User: The target is ribonuclease H, an enzyme that cuts the RNA strand of RNA-DNA hybrids.

Target sequence: MDKVEIFADGACKGNPGTGGWGALLVADGKEKELFGGERNTTNNRMELKAVIEALTALTRPCEVIVFTDSQYVQKGISEWIHGWKARGWKTAAREPVKNVDLWQALDAAQERHKIEWRWVKGIPATSATNAPTSSPIAASPR

Starting binder, a 65-residue minibinder: MSSFEEFFESLDEESRKMLKHIFRLLMELIRALGSGDSETAEKLYLIVRAKFRIFLLVVFEQNNQ

In silico complex, binder last:
């Protein structure tokens, strides 16, 4: 299985406000950049968007290491998503999950790949596997 | 005041916070380079690069249209 490292991030001025997301995909010594902006959004939505767009850009199943410093993505993937799915994408209070559109998209995208999540605070804290010997990254339609 | 200080003072609080975070990561990158930890330095470089691109997008709205 091809190996890819993904460095994903998002940010927003205000809540809601002007946001941006970005991802750098690294495989076989090659890089691909994906970036975009969005008005009237939030930091949490941009952090999710970055990961979703990066995973969606992979044209075939990969072994992926995703680096992000998003505590929101960390908590969702590590803690919340299991309960959300068990409750049909509702909170314990029976309210719709916030950003459910993006969480569902992320869940679907990760089913296609073998993902290792690296939750970082600016310094990678875990061992990384080497980049794959062939590139699964297609040219961005950007 | 220097031209960097003028630029920094022209930013709103949220933009300053973003830029301060980028500078902290840059300092960590410099420390990793100084200690010969090339793997950490490579990862930090990619993180800083991505965050700076996002900063420019958000602050200057260059790709929001």
């Amino acid at each position: 299985m091809d190996k890819v490292e993904i460095f994903a991030d998002g940010a927003c001025k205000g809540n809601p406000g002007t946001g941006g997301w970005g991802a750098l995909l690294v495989a076989d010594g090659k890089e691909k950049e994906l970036f975009g902006g969005e008005r009237n959004t939030t930091n949490n939505r941009m952090e999710l968007k970055a990961v979703i767009e990066a995973l969606t850009a992979l044209t075939r199943p990969c072994e992926v290491i995703v680096f992000t410093d998003s505590q929101y993505v960390q908590k969702g993937i590590s803690e919340w998503i299991h309960g959300w799915k068990a409750r049909g994408w509702k909170t314990a209070a029976r309210e719709p999950v916030k950003n459910v559109d993006l969480w569902q998209a992320l869940d679907a995208a990760q089913e296609r790949h073998k993902i290792e999540w690296r939750w970082v605070k600016g310094i990678p804290a875990t061992s990384a596997t080497n980049a794959p010997t062939s590139s699964p990254i297609a040219a961005s339609p950007r | 005041m220097s031209s960097f200080e003028e630029f920094f003072e022209s930013l709103d609080e949220e933009s300053r916070k973003m830029l301060k975070h980028i500078f902290r990561l840059l300092m960590e990158l410099i420390r990793a380079l100084g200690s010969g930890d090339s793997e950490t330095a490579e990862k930090l470089y990619l993180i800083v690069r991505a965050k700076f691109r996002i900063f420019l997008l958000v602050v200057f709205e260059q790709n929001n249209q």

Where is the site?

Model: It spans several target strands and nearby loops, from the region of Phe7 and Asp9 across to Leu24 and Phe35. The binder faces it mainly with helix 3, helped by helix 2. All structures and binding outcomes here are computed, and none is backed by experiment.

User: The first step mutates leucine 46 to glycine, in helix 3. What happens?

Model: Computed binding goes up. Leu46 rests against target Phe7 and Leu24, which glycine only grazes. The binder shifts: its His21 reaches target Ile123 and its Ile54 reaches Gly10, while its Lys43 leaves Glu5 and Phe7. The new seating may outweigh the lost packing. This becomes the parent sequence, on which further mutations are made.

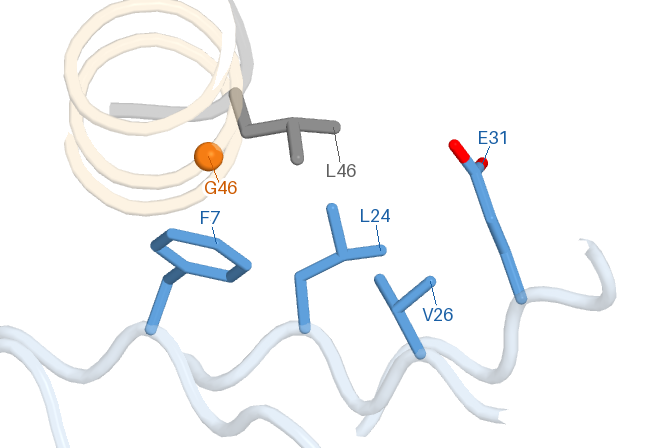
Leucine 46 to glycine near target Phe7 and Leu24, with the old side chain gray, the new residue orange and target residues blue. Dashes in these pictures mark polar contacts in a single prediction; the discussion ignores those that don't recur across predictions.

User: What about methionine 18 to histidine in helix 2, with glutamate 39 to leucine and leucine 57 to methionine in helix 3?

Model: Computed binding goes down sharply, and no reliable pose emerges. In the parent, Met18 brushes target Ala11 and Lys13, Glu39 brushes Arg118, and Leu57 lies on Phe35 and Gly36. The blame cannot be assigned to any one mutation.

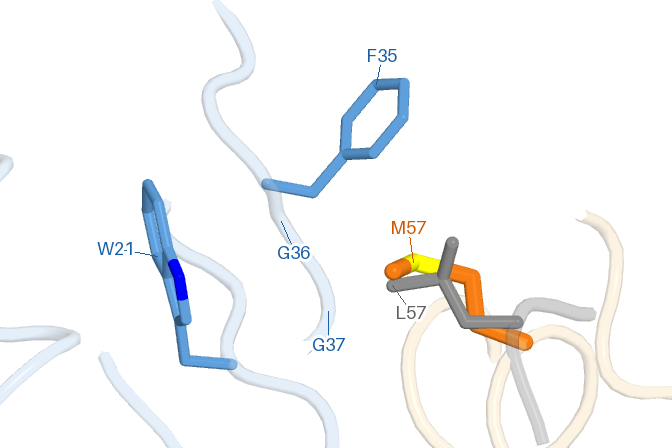
Leucine 57 to methionine beside target Trp21, Phe35 and Gly36.

User: And glutamine 62 to aspartate, late in helix 3?

Model: Predicted affinity holds steady. Gln62 hardly reaches target Lys13, whereas aspartate touches and hydrogen bonds to Thr18. A bond at this edge may only replace one with water. The parent stays.

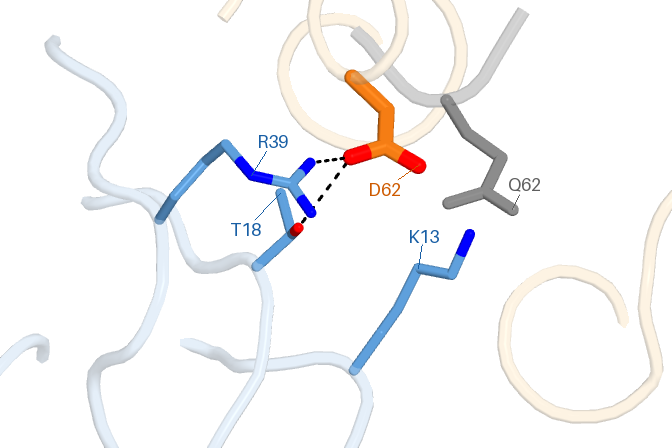
Glutamine 62 to aspartate near target Lys13 and Thr18, with the old binder laid onto the new pose.

User: Next door, glutamate 61 to glutamine?

Model: This is expected to reduce affinity greatly. Glu61 lies against target Thr18 and Arg39, forming a salt bridge with the arginine. Neutral glutamine keeps no stable contact, and binder Leu25 also leaves target Ile123. Losing an anchor with nothing in its place is a likely cause.

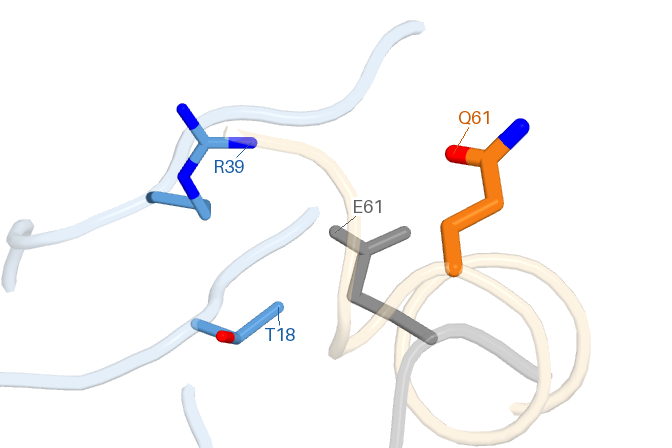
Glutamate 61 to glutamine beside target Thr18 and Arg39.

User: How does alanine 50 to glutamate fare, midway along helix 3?

Model: Computed binding goes down steeply, leaving no dependable pose. Ala50 sits just off target Phe7, Asp9 and Gly22. Glutamate probably crowds that space while bringing a like charge near Asp9.

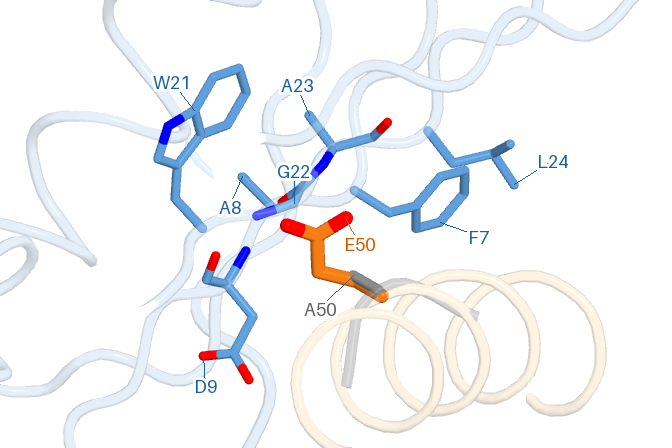
Alanine 50 to glutamate near target Phe7, Asp9 and Gly22, with the variant laid onto the parent's pose.

User: One turn earlier, isoleucine 47 to threonine?

Model: It is expected to reduce affinity severely, and the binder's placement becomes uncertain. Ile47 only skims a patch that includes target Phe7, Phe67 and Val120. Even so, it may shield that greasy surface in a way the smaller, polar threonine cannot.

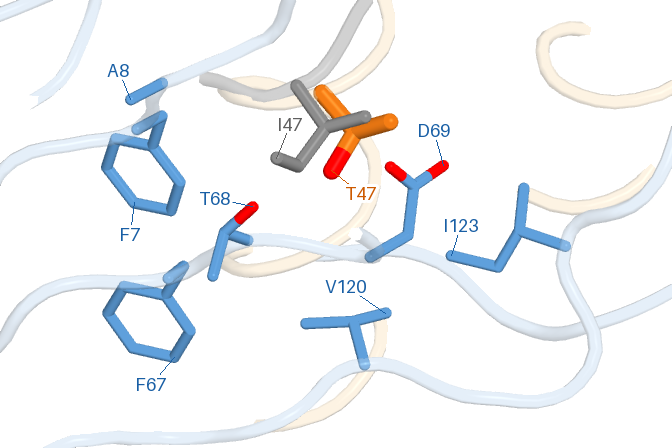
Isoleucine 47 to threonine among target Phe7, Phe67 and Val120.

User: What does arginine 49 to methionine do, on the same helix?

Model: Computed binding goes down a long way. Arg49 lays its stem on target Leu24 and forms salt bridges with Glu31 and Glu33. Methionine keeps only the Leu24 contact, which suggests that the positive charge is what matters.

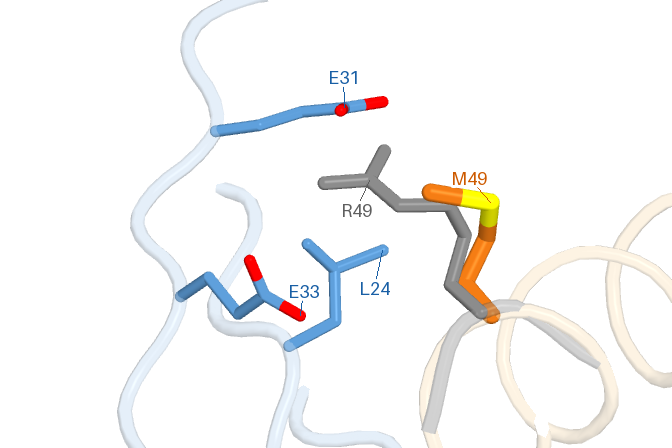
Arginine 49 to methionine beside target Leu24, Glu31 and Glu33.

User: And alanine 50 to lysine?

Model: This is expected to reduce affinity drastically, with no trustworthy pose. Lysine could in principle pair with target Asp9, yet it fares like glutamate. The space over target Phe7 and Gly22 seems unsuited to a long side chain of either charge.

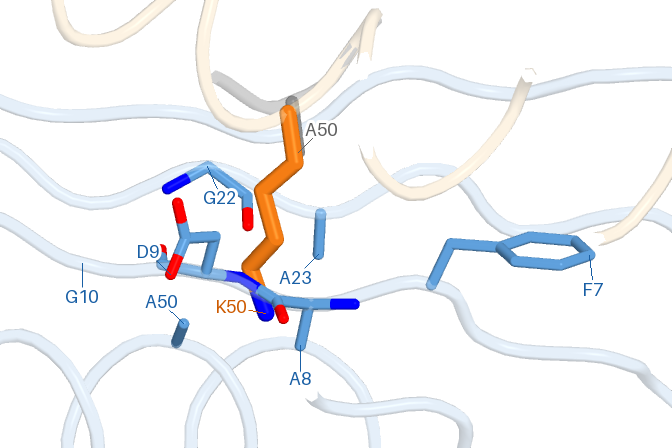
Alanine 50 to lysine near target Phe7, Asp9 and Gly22, with the variant laid onto the parent's pose.

User: What about isoleucine 54 to valine, also in helix 3?

Model: Computed binding goes up by a large margin. Both residues cover target Asp9, Gly10, Ala11, Gly20 and Trp21. With valine, binder Ile47 now packs against target Val120, Ala50 against Ala8 and Leu57 against Gly20, though Leu25 loses Ile123. Glycines leave a shallow surface, so removing a methyl group plausibly lets the helix settle closer. Val54 joins Gly46 in the parent sequence.

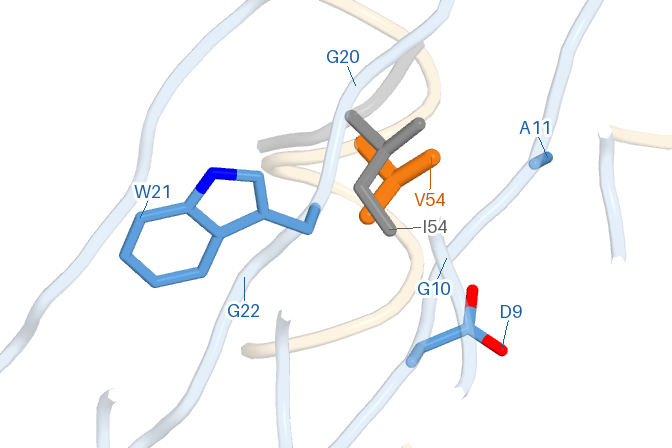
Isoleucine 54 to valine over target Asp9, Gly10, Ala11 and Gly20.

User: Now leucine 57 to methionine on its own?

Model: Computed binding is essentially unchanged. Leucine touches target Gly20 and Phe35, and methionine touches Phe35 and Gly36, an apparently even trade. This hints that the other mutations caused the earlier combined loss, although the parent now differs. Leu57 stays.

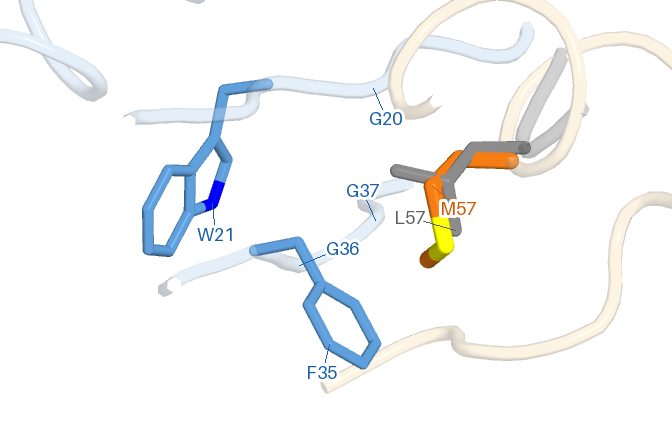
Leucine 57 to methionine near target Gly20, Phe35 and Gly36.

User: And valine 54 to methionine?

Model: Computed binding goes down heavily, and the pose is no longer credible. Valine fits against target Gly10, Ala11 and Gly20, where a long methionine would probably prop the helix away. That agrees with valine outperforming isoleucine.

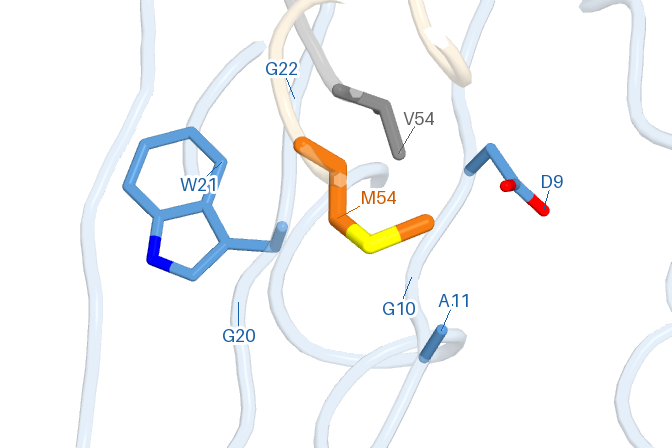
Valine 54 to methionine over target Gly10, Ala11 and Gly20.

User: What happens with leucine 57 to glutamine?

Model: Predicted affinity stays about level. Glutamine keeps target Phe35 and exchanges Gly20 for Gly36, while binder Arg53 gains packing with target Glu33 and Asn63 with Gly37. Position 57 seems to tolerate a polar tip, but the mutation is not kept.

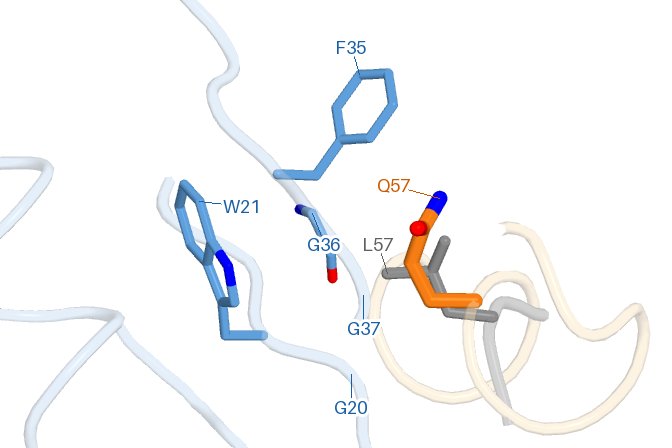
Leucine 57 to glutamine near target Gly20, Phe35 and Gly36.

User: How about lysine 43 to tryptophan, lysine 51 to asparagine and arginine 53 to histidine, all in helix 3?

Model: Together they are expected to reduce affinity greatly, and no clear pose remains. In the parent, Lys43 touches target Phe67, Lys51 forms salt bridges with Asp9 and Asp69, and Arg53 pairs with Glu33 while resting on Phe35. Lost charge pairing or the bulky tryptophan could each be responsible.

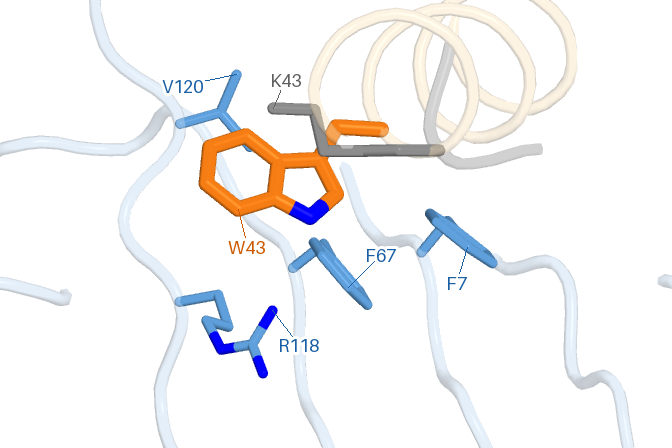
Lysine 43 to tryptophan near target Phe7, Phe67 and Arg118.

User: And glycine 46 to methionine?

Model: Computed binding shows no real change. Methionine restores packing with target Phe7 and Leu24, and binder Lys43 regains Glu5 and Phe7, but Ala50 loses target Ala8. These may cancel out, so small size is not essential here in this parent. Gly46 stays.

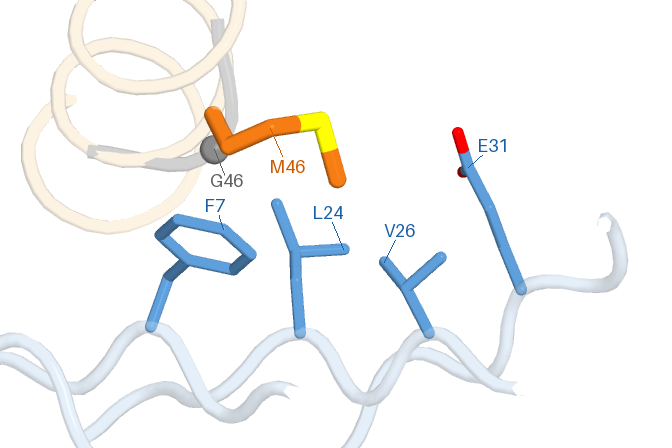
Glycine 46 to methionine beside target Phe7 and Leu24.

User: What about histidine 21 to arginine in helix 2, with lysine 43 to isoleucine and glutamate 61 to leucine in helix 3?

Model: The combination is expected to enhance affinity. His21 lies on target Gly122 and Ile123, whereas arginine forms a salt bridge with Asp69. Ile43 keeps the contact with target Phe67, a suitably nonpolar partner. Glu61 only brushes target Thr18 in this parent; leucine packs against Thr18 and Gly37, and its backbone hydrogen bonds to Arg39. Unlike glutamine, then, it offers another hold on the target. Binder Arg53 also gains packing with target Glu33, while Leu57 leaves Gly20. No single mutation can take the credit, and all three enter the parent sequence.

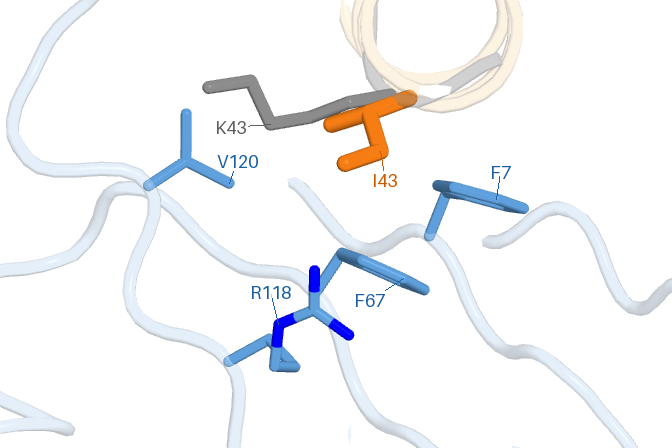
Lysine 43 to isoleucine near target Phe7 and Phe67, with the old binder laid onto the new pose.

User: In helix 2, serine 15 to asparagine?

Model: Predicted affinity is much the same. Both residues hydrogen bond to target Lys13, and asparagine's extra packing there seems to add little. The parent keeps serine.

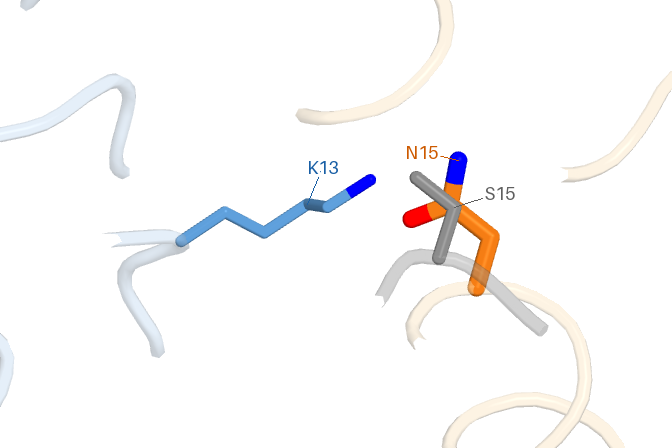
Serine 15 to asparagine beside target Lys13.

User: And alanine 50 to valine and leucine 61 to isoleucine, with asparagine 64 to threonine in the binder's tail?

Model: Computed binding goes down. Ala50 packs against target Ala8, and valine extends that to Phe7, Asp9 and Gly22 through Leu24. Ile61 keeps target Thr18 and Gly37 but loses the backbone bond to Arg39, which residue 64 only grazes either way. Binder Gln65 gains target Arg39, but Arg21 loses its bridge to Asp69 and Arg53 its packing with Glu33. Valine may wedge the helix outward, though its effect is not isolated. The parent stays.

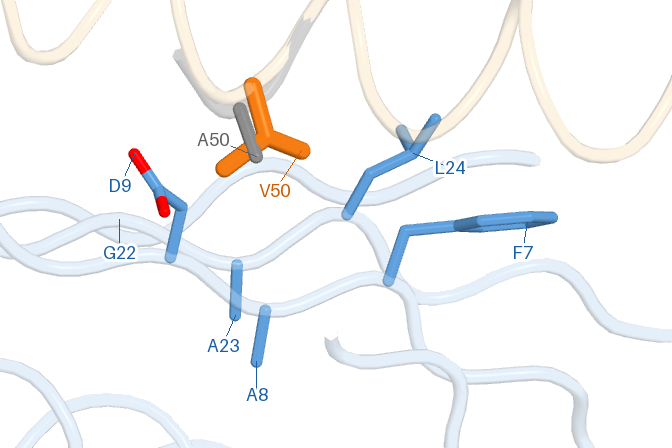
Alanine 50 to valine among target Phe7, Ala8, Asp9 and Gly22.

User: What does glutamine 62 to glutamate do?

Model: Computed binding is about even with the parent's. Glutamine scarcely touches target Lys13 and Thr18; glutamate packs against both and forms a salt bridge with Lys13, while binder Leu57 loses target Phe35. As with aspartate, a new polar contact at this edge brings no evident gain.

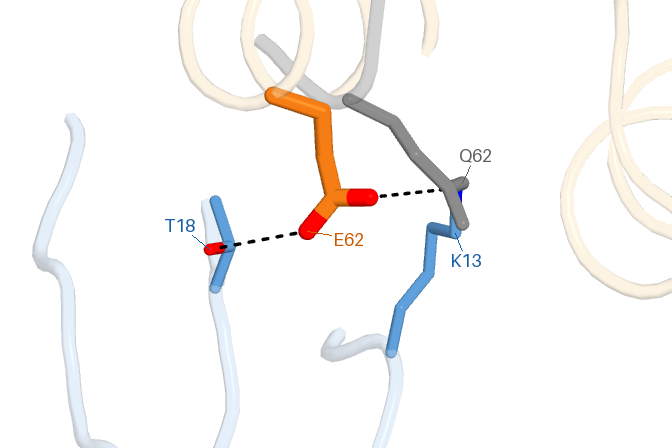
Glutamine 62 to glutamate beside target Lys13 and Thr18.

User: Which design is best overall?

Model: It is the one carrying Arg21, Ile43, Gly46, Val54 and Leu61. Its interface is confidently predicted, and it is expected to bind far better than the starting binder.

Final sequence: MSSFEEFFESLDEESRKMLKRIFRLLMELIRALGSGDSETAEILYGIVRAKFRVFLLVVFLQNNQ

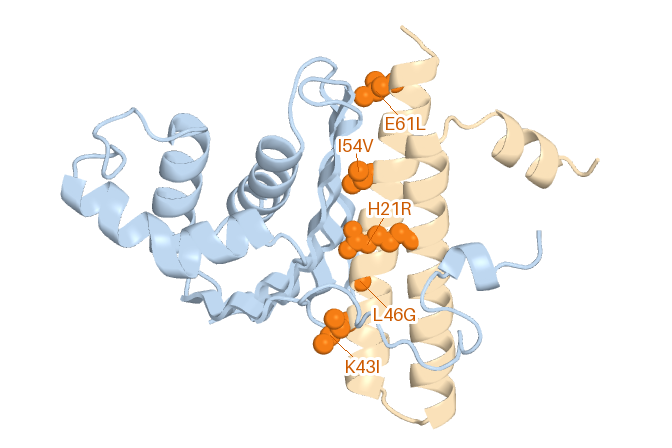
The final complex, with the target pale blue, the binder pale orange and side chains that differ from the start as orange spheres.

User: So what does this target want from a binder?

Model: The predictions favor a helix lying close against the strands, with compact side chains at its center: alanine at binder position 50 and valine at 54. Nonpolar Ile47 covers target Phe7, Phe67 and Val120, with Ile43 alongside.

They also favor positive charges facing the target's acids. The clearest case is binder Arg49 with target Glu31 and Glu33. Binder Lys51 pairs with Asp9 and Asp69, Arg53 with Glu33 and Arg21 with Asp69, though these are changed only in combinations. Position 61 appears to need a hold near target Thr18 and Arg39, through charge or through packing and a backbone bond. Binder Asp12, Glu14, Ser15 and Val58 surround target Lys13, while positions 15, 46, 57 and 62 allow some variation.

The predictions argue against long charged residues at 50, methionine at 54, threonine at 47, glutamine at 61 and removing the charge at 49. Extra contacts at the rim do little for computed binding compared with a close fit at the center.